Shaping a nanobody against a sigma-70 region 4 domain

A phenylalanine on the C-terminal helix is the landmark of this site on an RNA polymerase sigma-70 region 4 domain-containing protein. The binder is a nanobody, numbered sequentially along its chain. All structures and outcomes here are computed, and none has been tested by experiment.

Target: MANQGASGVENADLPRTEWERLIDEWIFNERDRGILKRRLLDGITFERLAEEFDLSERHVKNIVYKGTDKIFKHI

Starting nanobody: EVQLVESGGGLVQAGGSLRLSCAASGRADSIIVMGWFRQAPGKERTFVARILESDTDTYYADSVKGRFTISRDNAKNTVYLQMNSLKPEDTAIYYCAAIYAEGPNGFRIYWGQGTQVTVSS

The predicted pose of the binder on its target:
Amino acid sequence: MANQGASGVENADLPRTEWERLIDEWIFNERDRGILKRRLLDGITFERLAEEFDLSERHVKNIVYKGTDKIFKHI
Amino acid sequence: EVQLVESGGGLVQAGGSLRLSCAASGRADSIIVMGWFRQAPGKERTFVARILESDTDTYYADSVKGRFTISRDNAKNTVYLQMNSLKPEDTAIYYCAAIYAEGPNGFRIYWGQGTQVTVSS
């Protein structure tokens, strides 16, 4: 059983759909939702996201850090 | 993989102090937020405090503001929770948690196994 050892253990990752629900519930700005999902769930680098959204890497990092902070409180 | 190890829990009289530590190992340089949650017997886990990796920005639950201080040692990827003016309602298992943004499959949450804090009246 691939995830039998994680059953009933709070250290197991949440499903992608639950992470998406948390992001959608607590992150209001649609662009920020998109950046956060791609960074946190798809593993897209800050550099790539900065290029795609025409933002600085620092701005992208700020969006991700603030968004992660909002979600962190509700995990 | 990141591992979190808590320490510093124990039994203390009301009004007393404890300092919890949470040491992160493994790929700790990818952690962007660390913090503390607690779970009292028969209740849901609740947020206590967190500190961001990229700056010293801290945030506290209302129930602990002014009494608890979260801090970090940047060189050791260790986060501390200084708990002062402890009350019986602070009795709980305290869990360290961390999120990192550069894992091999993206986003992961890591939890410690918890450390018991018991505040006697």

Target Phe72 is surrounded by nanobody Val33, Phe37, Phe47, Arg50, Ala97 and Ile99, while the nanobody's CDR3 loop reaches target Asp13, Trp19 and Leu40. Each variant is built on the running best, initially this design, and compared with it. Replacements are always in the nanobody.

With R50L in CDR2 and A101W in CDR3, binding is predicted to be far worse. Arg50 forms a salt bridge with target Asp69 and rests against Phe72, while the backbone of Ala101 hydrogen-bonds to target Arg39. Leucine cannot supply the charge and tryptophan adds considerable bulk, but the variant has no reliable pose to show which matters.

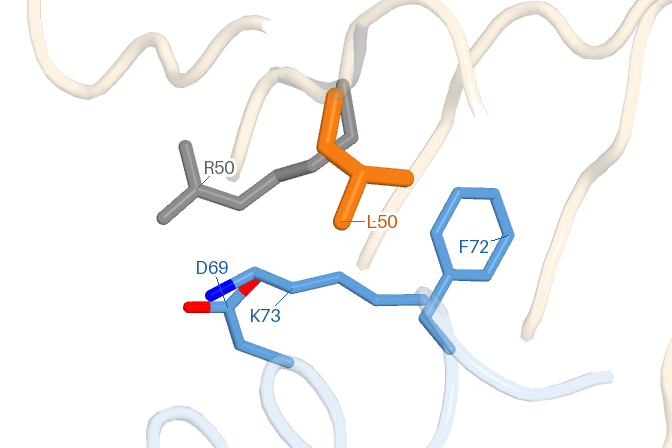
R50L overlaid on the earlier pose near Asp69, Phe72 and Lys73, with the old side chain gray, the new one orange and target residues blue. These views use one predicted model apiece and draw its polar contacts as dashes; some don't hold up in repeat predictions, and the text doesn't count them.

For Y59W in CDR2 with A97W, I99N and R108N in CDR3, the predicted outcome is a large loss of affinity. The original residues cover target Lys73, Phe72 and Thr68 and form a salt bridge with Asp13. No dependable pose emerges. Crowding at Phe72, a newly polar neighbor and the missing charge are all plausible causes.

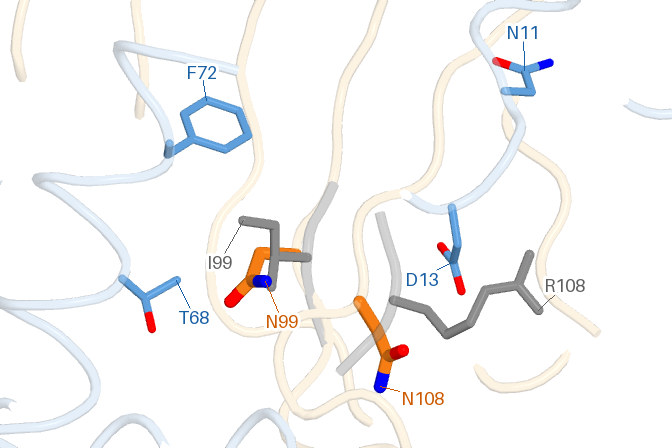
I99N and R108N overlaid on the earlier pose near target Asp13, Thr68 and Phe72.

Following R50G alone, the complex is predicted to show impaired binding. Its pose is uncertain, but glycine can neither pair with target Asp69 nor cover Phe72, so this CDR2 side chain appears to matter in its own right.

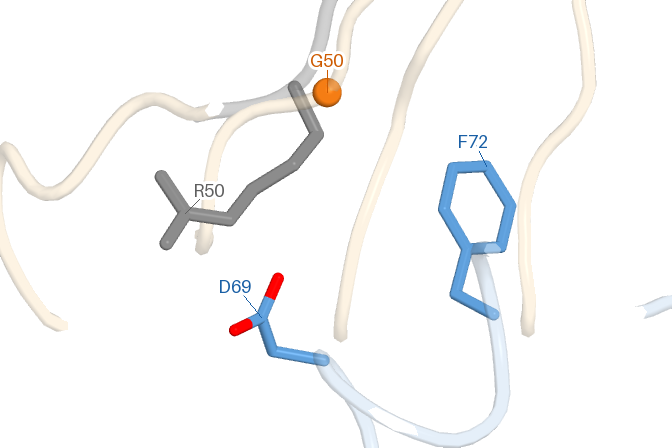
R50G beside target Asp69 and Phe72.

R50T is also predicted to bind worse than the running best, again without a settled pose. Threonine is polar but short and neutral. Arginine's reach and charge apparently outweigh any repulsion from nearby target Lys73.

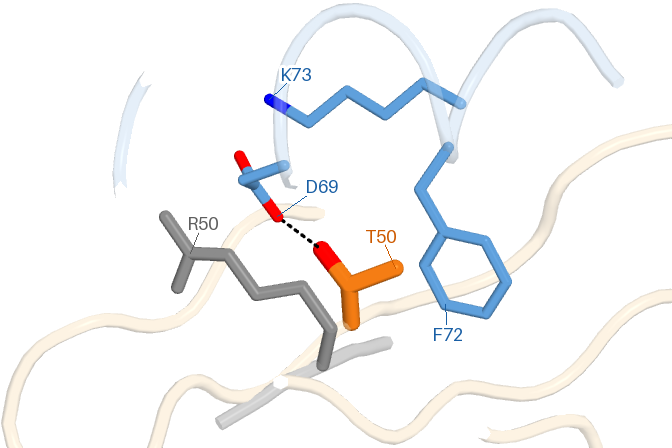
R50T beside target Asp69, Phe72 and Lys73.

For F107V and I109Y in CDR3, the prediction is a loss of affinity. Phe107 lies against target Trp19, Leu40 and Leu41, and Ile109 against Trp19 and Ile75. Shrinking one and enlarging the other may spoil the fit to this hydrophobic patch, although the new pose is too uncertain to tell.

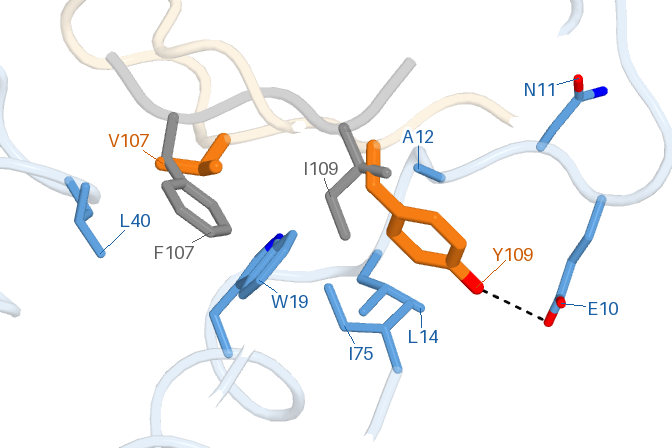
F107V and I109Y near target Trp19, Leu40 and Ile75.

Following M34F in CDR1 with L52H, E53W and Y59A in CDR2, modelled binding is impaired. Leu52 and Tyr59 lie against target Asp69 and Lys73 respectively, whereas Met34 only grazes Phe72 and Glu53 has no lasting contact. Alanine gives up the ring beside Lys73, but without a trustworthy pose the cause stays open.

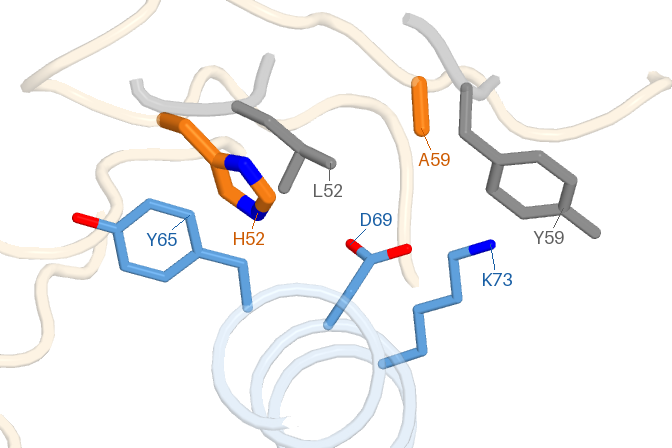
L52H and Y59A near target Tyr65, Asp69 and Lys73.

With I32V and V33I in CDR1 and N105G and G106T in CDR3, predicted binding is better. Val32 retains the contacts with target Tyr65 and Thr68, and the longer Ile33 reaches Asp69 as well as Phe72. Positions 105 and 106, previously marginal, now engage the target: the Gly105 backbone hydrogen-bonds to Arg39, and Thr106 settles against Leu40 and Leu41. All four replacements are carried forward.

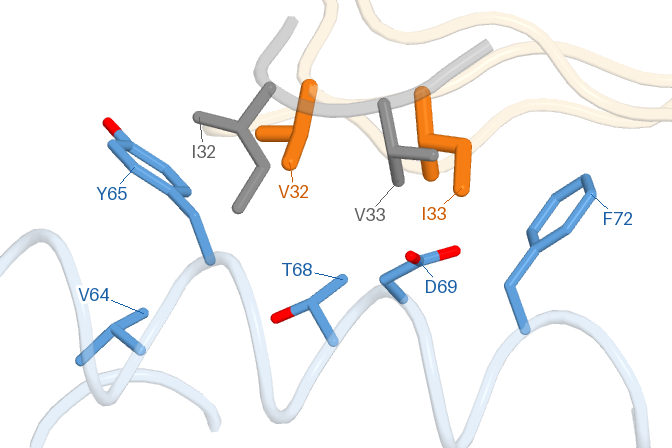
I32V and V33I near target Tyr65, Thr68, Asp69 and Phe72.

For the reversal I33V, the predicted outcome is a loss of affinity. Valine still touches target Phe72 but falls short of Asp69. CDR3 also loses hydrogen bonds to target Arg39 and Asp13 and a contact with Val64. Isoleucine's extra carbon therefore contributes in this background, perhaps by helping to seat the whole nanobody.

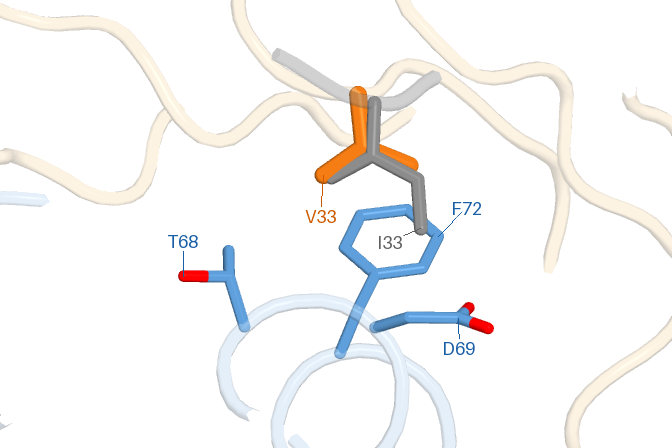
I33V beside target Thr68, Asp69 and Phe72.

Following A28T in CDR1 and F107Y in CDR3, the complex is predicted to show improved binding. Position 28 has no steady contact before or after. The ring at 107 keeps target Leu40 and trades Arg39 and Val64 for Trp19, while nanobody Pro104 comes to rest on Arg39, Gly43 and Ile44. Some contacts disappear, including Val32 with target Tyr65 and the hydrogen bond from Ile109 to Asp13. A reseated CDR3 may explain the gain, though neither replacement is tested alone. Both are kept.

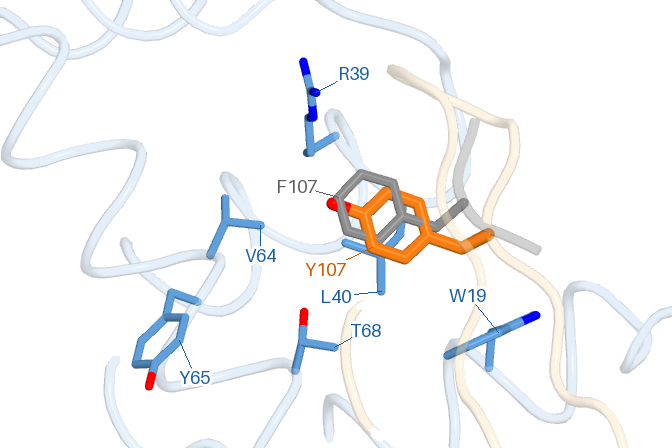
F107Y among target Trp19, Arg39, Leu40 and Val64.

With I33V in CDR1, L52Y in CDR2, and P104V and Y110F in CDR3, binding is predicted to be far worse. Tyr52 gains a hydrogen bond to the backbone of target Tyr65, and Phe110 preserves the contact with Asn11. However, Val33 loses Thr68 and Asp69, and Val104 merely brushes the target loop that proline covered. The backbone hydrogen bond between Gly105 and target Arg39 also goes. These losses probably outweigh the new bond.

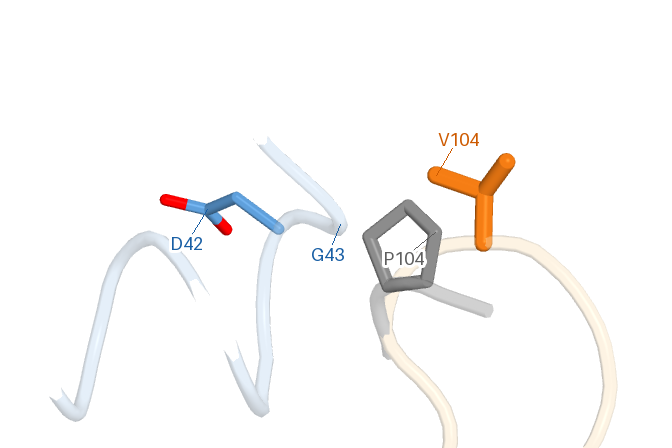
P104V near target Asp42 and Gly43, with the old binder overlaid on the new pose.

For I99L in CDR3, the prediction is a gain of affinity. Leucine keeps target Phe72 but releases Thr68, and nanobody Tyr107 now lies against Thr68 and hydrogen-bonds to Arg39. Ile33 loses Thr68 and Phe47 loses Phe72. Moving the side chain's branch point outward may make room for the tyrosine, so the benefit seems indirect. This variant becomes the running best.

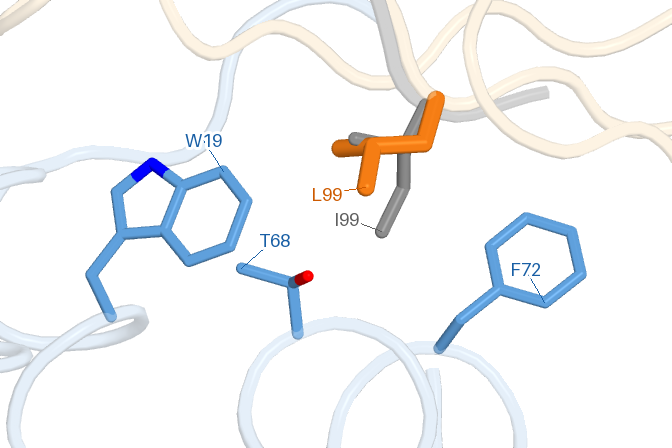
I99L near target Trp19, Thr68 and Phe72.

Following M34V in CDR1, modelled binding is essentially unchanged. Both side chains only graze target Phe72, which suggests little interface role for this position. Methionine stays.

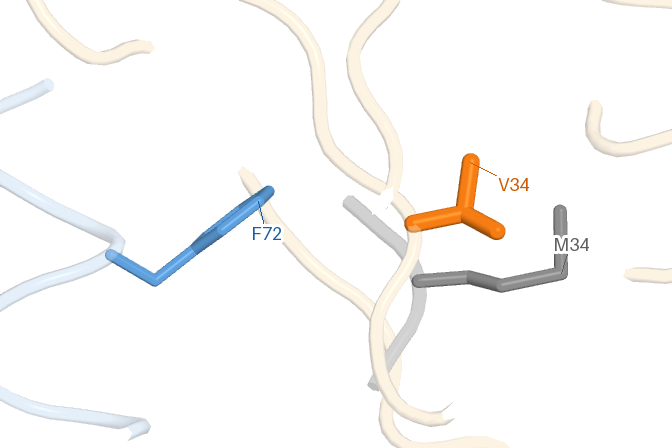
M34V near target Phe72.

With I33V in CDR1, R50M in CDR2, and L99I and P104Y in CDR3, predicted binding is far worse, and no reliable pose is found. The variant undoes two favorable choices beside target Phe72, removes the charge facing Asp69 and replaces the proline on the Gly43 loop. Their separate effects cannot be distinguished.

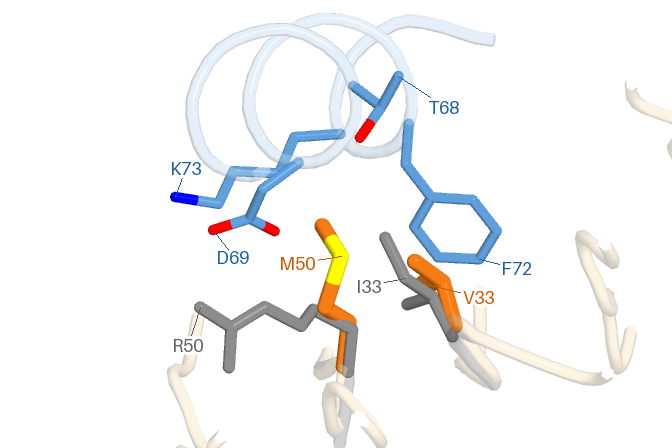
R50M and I33V overlaid on the earlier pose near target Asp69, Phe72 and Lys73.

For G35A in CDR1, R50S and L52Y in CDR2, and A98V in CDR3, the predicted outcome is a large loss of affinity. The pose shifts. Ala35 now meets target Phe72, Val98 remains marginal, Ser50 hydrogen-bonds to Asp69, and Tyr52 bonds to the target backbone at Tyr65. Yet the salt bridge is gone, Ala97 leaves Phe72 and framework Phe37 leaves Ile75. New hydrogen bonds apparently do not repay the lost charge pair and packing.

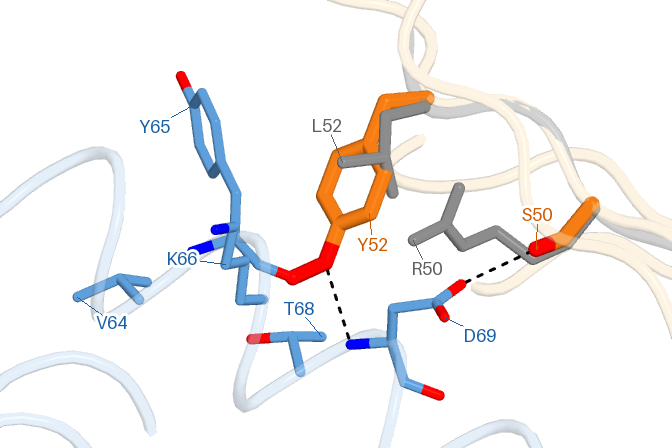
R50S and L52Y near target Tyr65 and Asp69, with the old binder overlaid on the new pose.

Following E53M in CDR2 and P104N in CDR3, the complex is predicted to show impaired binding. Position 53 has no stable contact in either form. Pro104 lies across target Arg39, Gly43, Ile44 and Thr45, whereas asparagine only skims Gly43. Gly105 and Tyr107 both lose their hydrogen bonds to Arg39, despite added packing by Leu99 and Thr106. Proline's rigid ring may be what holds this turn in place.

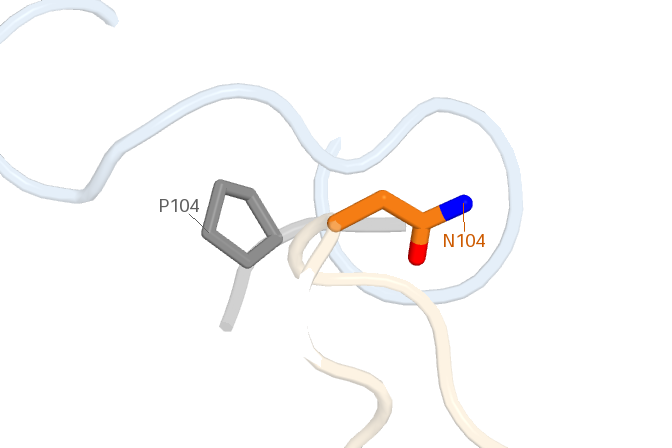
P104N, with the old binder overlaid on the new pose and no target residue close enough to draw.

With Y59F in CDR2 and Y107M, R108Y and I109V in CDR3, binding is predicted to be far worse. Phe59 keeps target Lys73, and Met107 keeps Trp19 and Leu40 but loses Thr68 and the hydrogen bond to Arg39. Tyr108 touches Asp13 without arginine's salt bridge, and the shorter Val109 misses Leu14. Pro104 also loosens its hold. Hydrophobic contact alone seems insufficient for this loop.

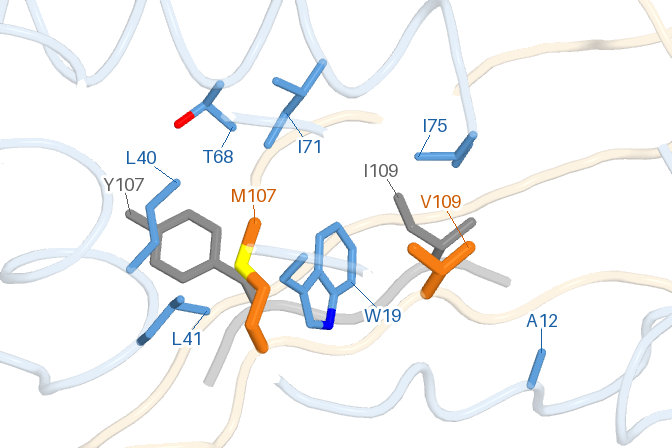
Y107M and I109V near target Trp19, Leu40, Thr68 and Ile75.

For A101E and P104N in CDR3, the prediction is a loss of affinity. Ala101 has no steady contact in the running best, and glutamate creates a salt bridge with target Arg39. Asn104, however, again withdraws from the target loop, and the hydrogen bonds from Gly105 and Tyr107 to Arg39 vanish. The new charge pair and extra Thr106 packing apparently cannot compensate.

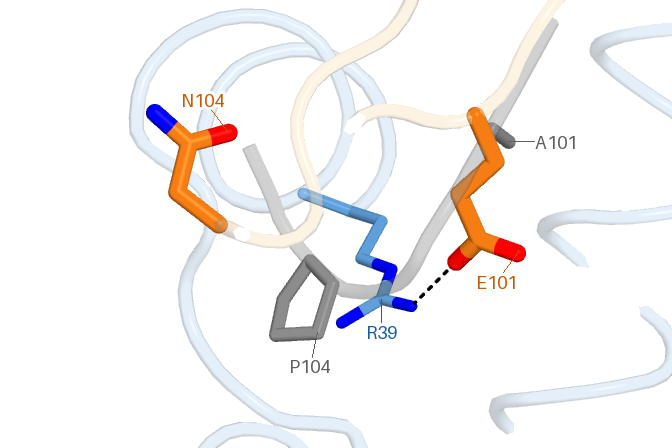
A101E and P104N near target Arg39, with the old binder overlaid on the new pose.

The best design overall carries A28T, I32V, V33I, I99L, N105G, G106T and F107Y. It has a confidently modelled interface and is predicted to bind far better than the starting nanobody.

Final nanobody: EVQLVESGGGLVQAGGSLRLSCAASGRTDSIVIMGWFRQAPGKERTFVARILESDTDTYYADSVKGRFTISRDNAKNTVYLQMNSLKPEDTAIYYCAALYAEGPGTYRIYWGQGTQVTVSS

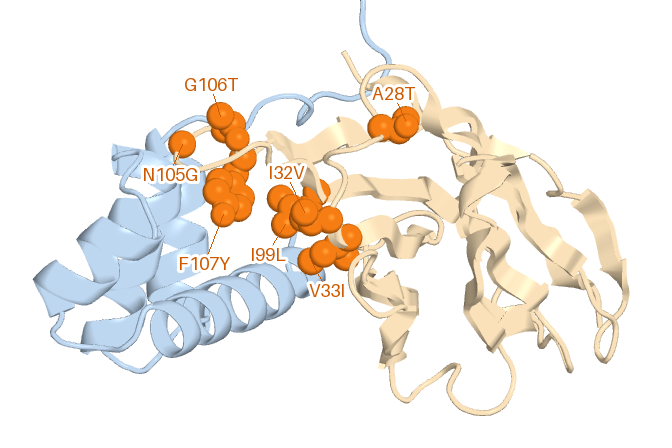
The final complex, with the target pale blue, the binder pale orange and side chains that differ from the start as orange spheres.

The predictions favor a close hydrophobic enclosure of target Phe72, built from nanobody Ile33, Phe37, Ala97 and Leu99, with isoleucine preferred to valine at 33 and leucine to isoleucine at 99. Beside it, they favor the long, positive Arg50 facing target Asp69. Phe47 and Tyr59 cover target Lys73, and framework Arg45 hydrogen-bonds to the backbone of Ile75.

In CDR3, the favored arrangement has rigid Pro104 on the target's Gly43 loop, Gly105 bonded to the Arg39 backbone, and Tyr107 offering a ring to Trp19 and Leu40 and a hydrogen bond to Arg39. Arg108 pairs with target Asp13, and Ile109 spans Leu14, Trp19 and Ile75. These CDR3 preferences rest on combined replacements and are less certain individually. The predictions argue against neutral residues at 50, replacing Pro104, shrinking position 107, or buying a new polar contact at the cost of established packing.